Heat-shock protein HslJ from Algimonas offers its binder a mixed surface: strands where greasy aromatic side chains lie close to acidic and basic ones, flanked by a loop of small residues and lysines. A binder has to cover the greasy part without stranding the charges. The binder here is a nanobody, changed one or two residues at a time. All structures and all verdicts on binding come from computation; nothing has been measured. A swap that improves on the parent, the best design so far, joins it; any other swap is dropped. Residues are numbered sequentially along each chain.

Target sequence: MIGRVVGSLVLMVALGACQKAISHAANRPLATLAGTEWGPIQGGVDQFVAFKSEGEVVGSGGCNNFFGSFTQNGRLITFGPLASTKKACPPPIMDAERDFLQLLEQVRAVDATFKELTLYGEDNQVLTTLRRRDWD

Starting nanobody: QVKLEESGGGLVQAGRSLRLSCAASEHISNIEFMGWFRQAPGKERESVAVIDKDGRPISYADSVKGRFTISRDNAKKTLYLQMNSLKPEDTAVYYCAALDVGYGFKTSWGQGTQVTVSS

In the starting model, binder F105, in CDR3, packs against target F48, V58, G59 and N65, and its backbone hydrogen-bonds to K52. L99, also in CDR3, covers V58 and F67. F33 in CDR1 lies over N65, F66, F67 and T85, beside E32, which hydrogen-bonds to N65. In CDR2, I58 and S59 both rest on A83. The framework supplies polar contacts: R45 forms a salt bridge with target E54, the E44 side chain hydrogen-bonds to the backbone of Q72, and the S47 backbone hydrogen-bonds to S69. T107 and W109 each hydrogen-bond to E56.

The first step is G102A, in CDR3. The variant is expected to be a stronger binder than the starting design, and becomes the parent. Neither the glycine nor the alanine has a steady contact with the target, so the contacts don't explain the gain. One possible inference is that alanine, less flexible than glycine, helps the loop hold its shape.

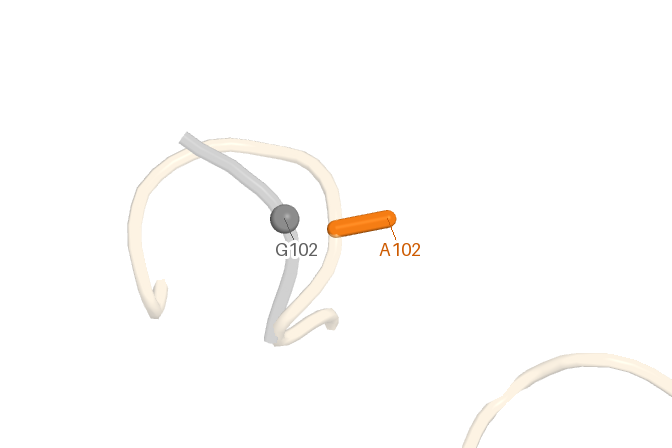
G102A in close-up, with the old side chain gray and the new one orange; no target residue is near enough to be drawn in blue. In every panel, a dashed line is a polar contact in that particular model; the text goes by what most predictions agree on, which may be fewer bonds.

Next comes F105L, at the center of the CDR3 contact. Predicted binding is much weaker, and the parent stays as it is. The phenylalanine packs on F48, V58, G59 and N65 of the target, while the model finds no dependable placement for the leucine. Leucine is greasy too, so the loss probably reflects the missing aromatic ring.

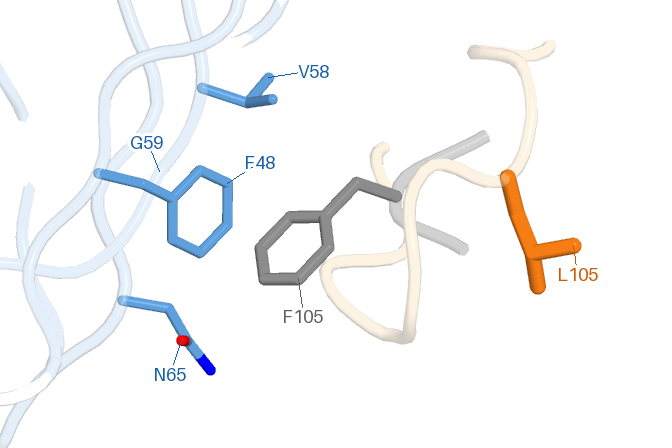
F105L, with the variant laid onto the earlier design's pose, near target residues F48, V58, G59 and N65.

Two swaps then arrive together, I58T in CDR2 and L99V in CDR3. The pair underperforms the parent in silico and is set aside. T58 still touches A83, as the isoleucine does. V99 keeps F67 but gives up V58, and binder F37 loses its contact with G68. Valine is shorter than leucine, which may be why V58 is left uncovered, but the two swaps can't be judged separately here.

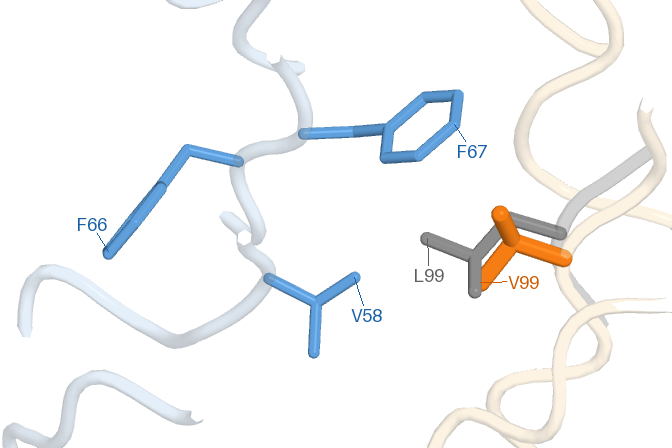
L99V in close-up, with target residues V58, F66 and F67.

Position 105 changes again, this time as F105I. The result is expected to be a far weaker binder than the parent, which is kept. The parent's ring touches F48, V58, G59 and N65, and the backbone beneath it bonds to K52; with isoleucine, no trustworthy arrangement emerges. A branched aliphatic side chain is greasy but not flat, and that seems a poor substitute here.

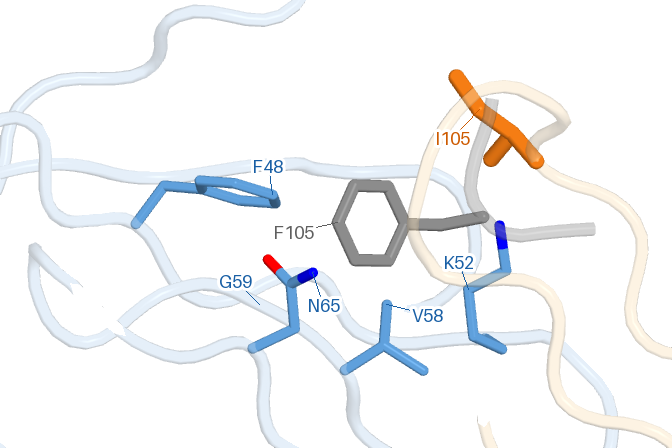
F105I, with the variant laid onto the earlier design's pose, near target residues F48, K52, V58, G59 and N65.

S59W puts the largest natural side chain at a CDR2 position that held one of the smallest. In silico it falls far short of the parent, so S59 remains. The serine makes one modest contact, with A83 on the target loop, and the tryptophan has no reliable pose. The likeliest reason is bulk: a small residue facing a small residue leaves little room for a large ring system.

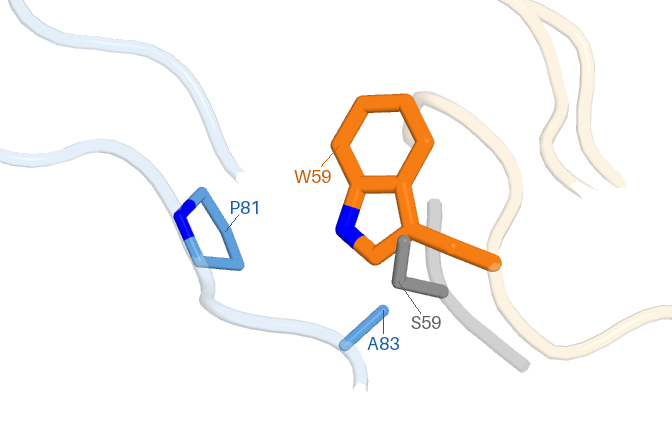
S59W in close-up, with target residues P81 and A83.

The same S59W is then paired with A97H in CDR3. Predicted binding is again much weaker than the parent's, and neither swap is carried forward. A97 only grazes F67 in the parent, and neither new side chain can be placed with confidence. Since S59W alone is already predicted to be very damaging, this step says little about the histidine.

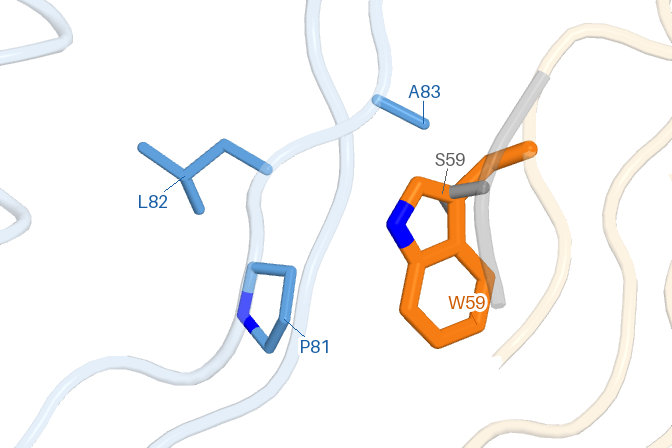
S59W in the variant that also carries A97H, with target residues P81, L82 and A83.

I58A trims the CDR2 isoleucine down to a single methyl group. The variant outperforms the parent in silico and takes its place, so the parent now carries G102A and I58A. Both the old and the new side chain pack on A83. The inference is that this contact needs little bulk, and that the rest of the isoleucine was not earning its space.

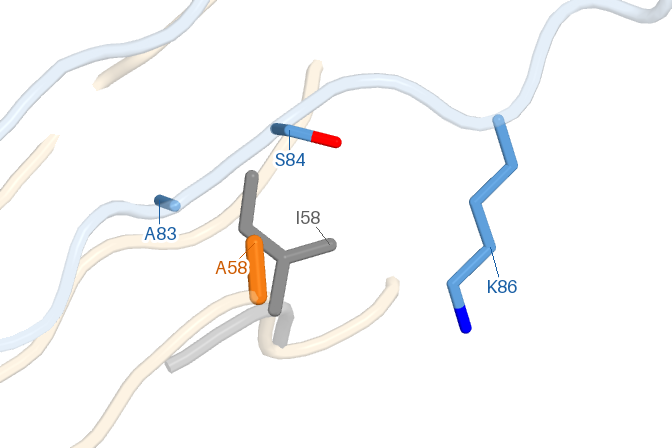
I58A in close-up, with target residues A83, S84 and K86.

S59T adds one methyl group to the neighboring serine. It is expected to be a weaker binder than the parent, which stays unchanged. T59 gains a contact, touching P81 as well as A83, yet binder S47 loses its packing on G68. The extra contact evidently doesn't pay for itself in the prediction; even this small increase in size may disturb the fit nearby.

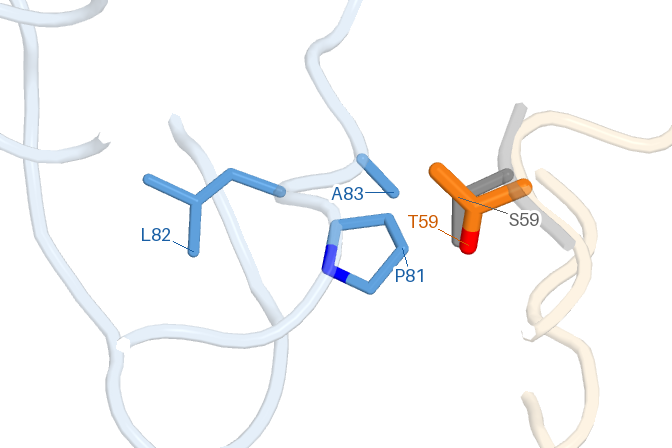
S59T in close-up, with target residues P81, L82 and A83.

F33L in CDR1 is joined by F105L in CDR3. The double variant is predicted to bind far more weakly than the parent, and both phenylalanines stay. L33 keeps F67, S84 and T85 but drops N65, F66 and A83. This time L105 does have a pose and touches the same four residues as the phenylalanine, but the backbone bond to K52 is gone. E32 also loses both its hydrogen bond to and its packing on N65, and F37 no longer packs on E56. F105L alone was already very harmful in the predictions, so F33L can't be assigned a share of the blame.

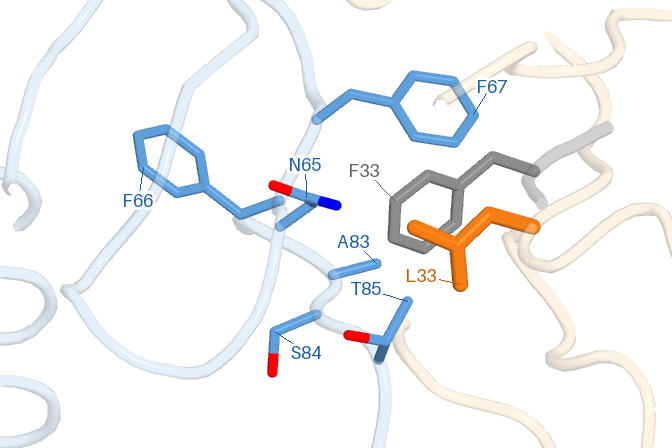
F33L in the variant that also carries F105L, with target residues N65, F66, F67, A83, S84 and T85.

A58P returns to CDR2 and replaces the newly installed alanine. Predicted binding drops sharply, and the parent keeps A58. The alanine packs on A83; the proline has no steady contact with the target, and E32 loses its packing on N65. Proline's ring restricts the backbone, which probably spoils the local fit where alanine was accepted.

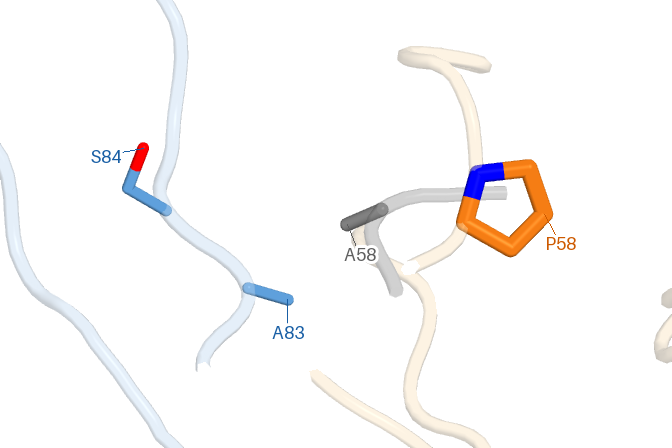
A58P in close-up, with target residues A83 and S84.

L99P brings proline into CDR3. It too is expected to be a much weaker binder than the parent, and L99 is retained. The leucine spans V58 and F67 on the target strands, whereas the proline can't be placed reliably. A rigid residue in the middle of this loop may upset the loop's shape as well as removing a flexible greasy side chain.

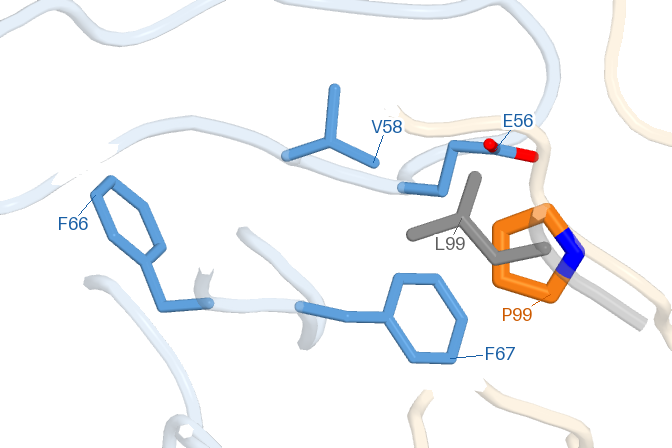
L99P in close-up, with target residues E56, V58, F66 and F67.

F105V tests a still smaller aliphatic residue at the CDR3 center. The variant underperforms the parent badly in silico, and F105 stays. Its packing on F48, V58, G59 and N65 has no dependable counterpart in the valine model. Like leucine and isoleucine, valine is greasy but has no ring, and it is also too small to fill the same space.

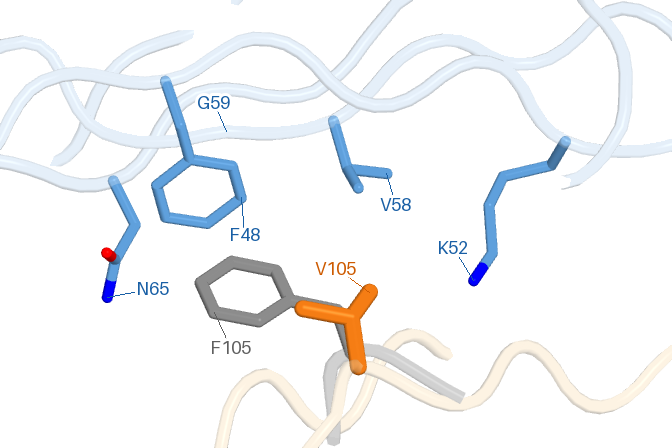
F105V, with the variant laid onto the earlier design's pose, near target residues F48, K52, V58, G59 and N65.

L99Y exchanges a greasy chain for a larger ring with a hydroxyl group. Predicted binding is much weaker, so the leucine remains in the parent. Y99 still packs on both V58 and F67, but the surroundings suffer: S47 loses its packing on G68 and a hydrogen bond to S69, and F105 loses N65. The added size probably pushes neighboring contacts out of place.

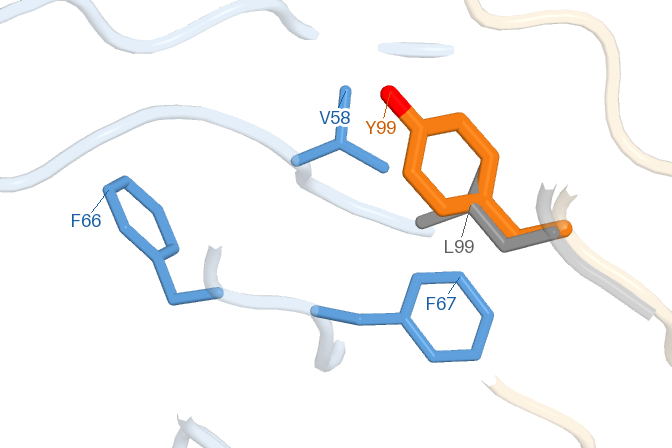
L99Y in close-up, with target residues V58, F66 and F67.

F33L appears again, now with Y103A in CDR3. Together they are expected to make a stronger binder, and the pair enters the parent alongside G102A and I58A. L33 holds on to F66, F67, S84 and T85 while giving up N65 and A83. Position 103 has no steady target contact before or after. Elsewhere, A97 and T107 both gain packing on F67, and E32 loses its packing on N65. A slimmer residue at 33 might let the binder settle closer around F67, but neither swap was tried alone, so the credit stays shared.

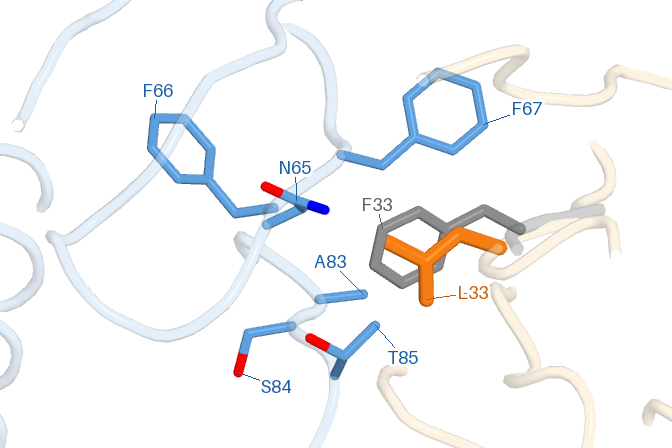
F33L in the variant that also carries Y103A, with target residues N65, F66, F67, A83, S84 and T85.

Two neighbors in CDR1 change next, E32N and L33I. The double variant is predicted to be a far weaker binder than the parent, and both are dropped. In the parent, E32 hydrogen-bonds to N65 and packs on T85, while L33 covers F66, F67, S84 and T85. Neither replacement has a pose that can be trusted. Asparagine is shorter than glutamate and carries no charge, which may cost the N65 contact, but the step can't separate that from the change at 33.

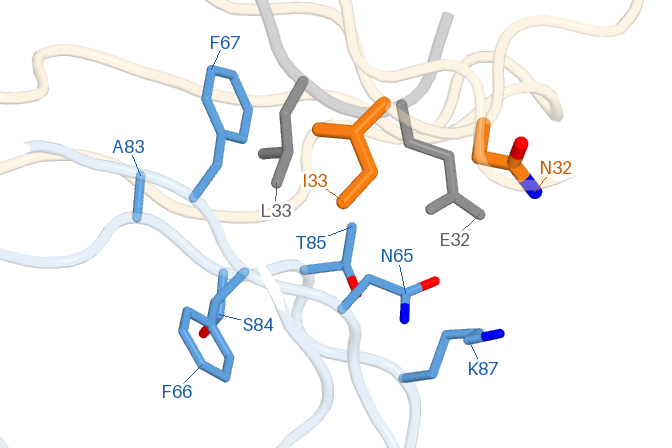
E32N and L33I in close-up, with target residues N65, F66, F67, A83, S84, T85 and K87.

L99P and F105L are combined in CDR3. In silico the pair does far worse than the parent, which stands. P99 keeps F67 but loses V58; L105 keeps only its backbone hydrogen bond to K52, and all the side-chain packing of F105 is gone. S47 loses a hydrogen bond to S69, S59 its contact with P81, and T107 its packing on F67. Each swap had already looked very harmful alone in an earlier parent, and the likely common cause is lost greasy cover over the strands.

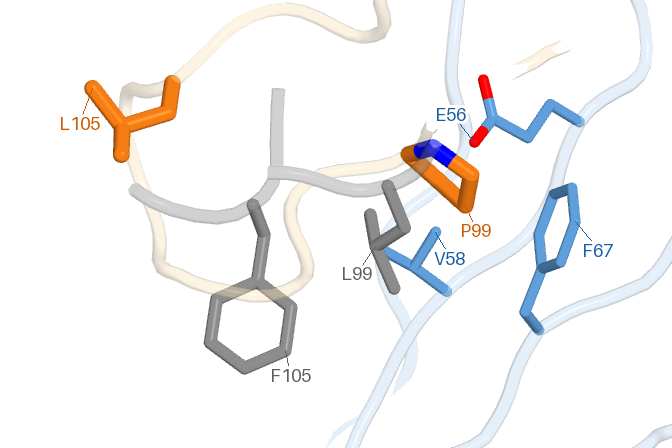
L99P and F105L, with the old binder laid onto the new pose, near target residues E56, V58 and F67.

L99V is paired with F105W, which keeps an aromatic residue at 105 but makes it larger. Predicted binding is much weaker, and the parent holds. Here V99 packs on V58 and F67 just as leucine does, and W105 reproduces every listed contact of F105, including the backbone bond to K52. Only the touch between S59 and P81 disappears. Those contacts don't account for so large a drop; tryptophan's extra bulk is a possible cause, not an established one.

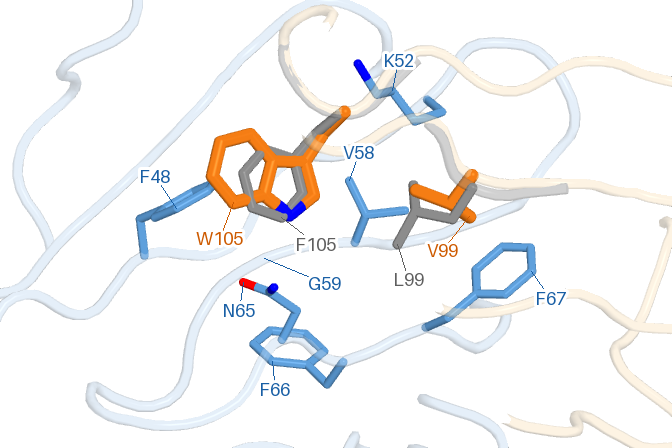
L99V and F105W in close-up, with target residues F48, K52, V58, G59, N65, F66 and F67.

S59A removes only the serine's hydroxyl group. The variant is expected to bind less well than the parent, and S59 stays. A59 still packs on P81 and A83. L33 regains N65, and S47 picks up hydrogen bonds to the backbones of S69 and P81, while A58 loses A83. With more contacts gained than lost, the list doesn't explain the weaker prediction. Losing a small polar group may matter, though threonine, which keeps a hydroxyl, also fell short.

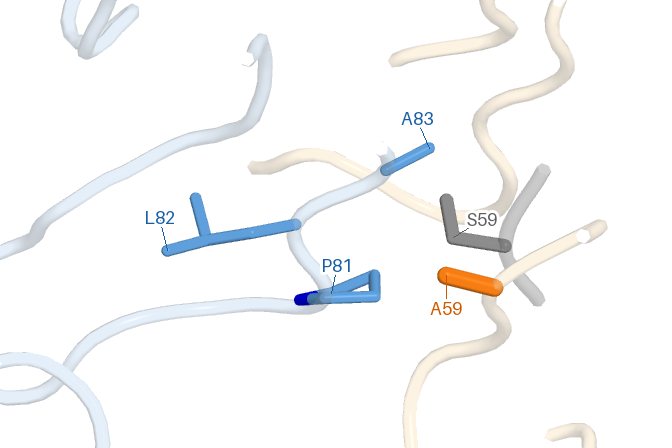
S59A in close-up, with target residues P81, L82 and A83.

The overall best is therefore the parent carrying F33L, I58A, G102A and Y103A, and its predicted binding is far stronger than that of the starting design. The modelled interface is a confident one. F105 and L99 still cover the greasy strand residues, A58 and S59 sit against the A83 loop, and R45 keeps its salt bridge with E54.

Final nanobody: QVKLEESGGGLVQAGRSLRLSCAASEHISNIELMGWFRQAPGKERESVAVIDKDGRPASYADSVKGRFTISRDNAKKTLYLQMNSLKPEDTAVYYCAALDVAAGFKTSWGQGTQVTVSS

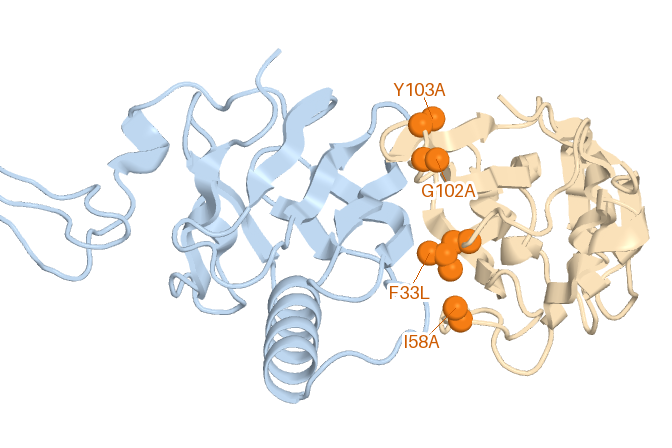
The whole final complex, with the target pale blue, the binder pale orange, and the side chains that differ from the start shown as orange spheres.

What this target wants, as far as the predictions go, is a precise greasy core with small residues at its edge. Position 105 is the most demanding: it favors phenylalanine, against F48, V58, G59 and N65. Leucine, isoleucine and valine each fail there alone, and tryptophan fails in company with L99V. Position 99 favors leucine over V58 and F67; proline and tyrosine are strongly disfavored, and valine appears only in losing pairs. Keeping the contacts at either position is not enough, since tyrosine at 99 and tryptophan at 105 both do so and still lose.

Beside A83, small side chains are favored. Alanine suits position 58, where proline does not, and threonine there remains unresolved because it came with L99V. Serine suits position 59 better than alanine, threonine or tryptophan. At position 33 leucine is accepted over F66 and F67, though its own benefit is not separated from that of Y103A. E32, with its hydrogen bond to N65, looks worth keeping, but its only test included a second swap. Alanine at 102 is favored without any direct contact to explain it.

The charged rim calls for matching partners: R45 for E54, and T107 and W109 for E56. Those three were never varied, so their importance is inferred from the modelled contacts alone. The predictions advise against proline at 58 or 99, bulk at 59, and any exchange of the ring at 105 for an aliphatic chain.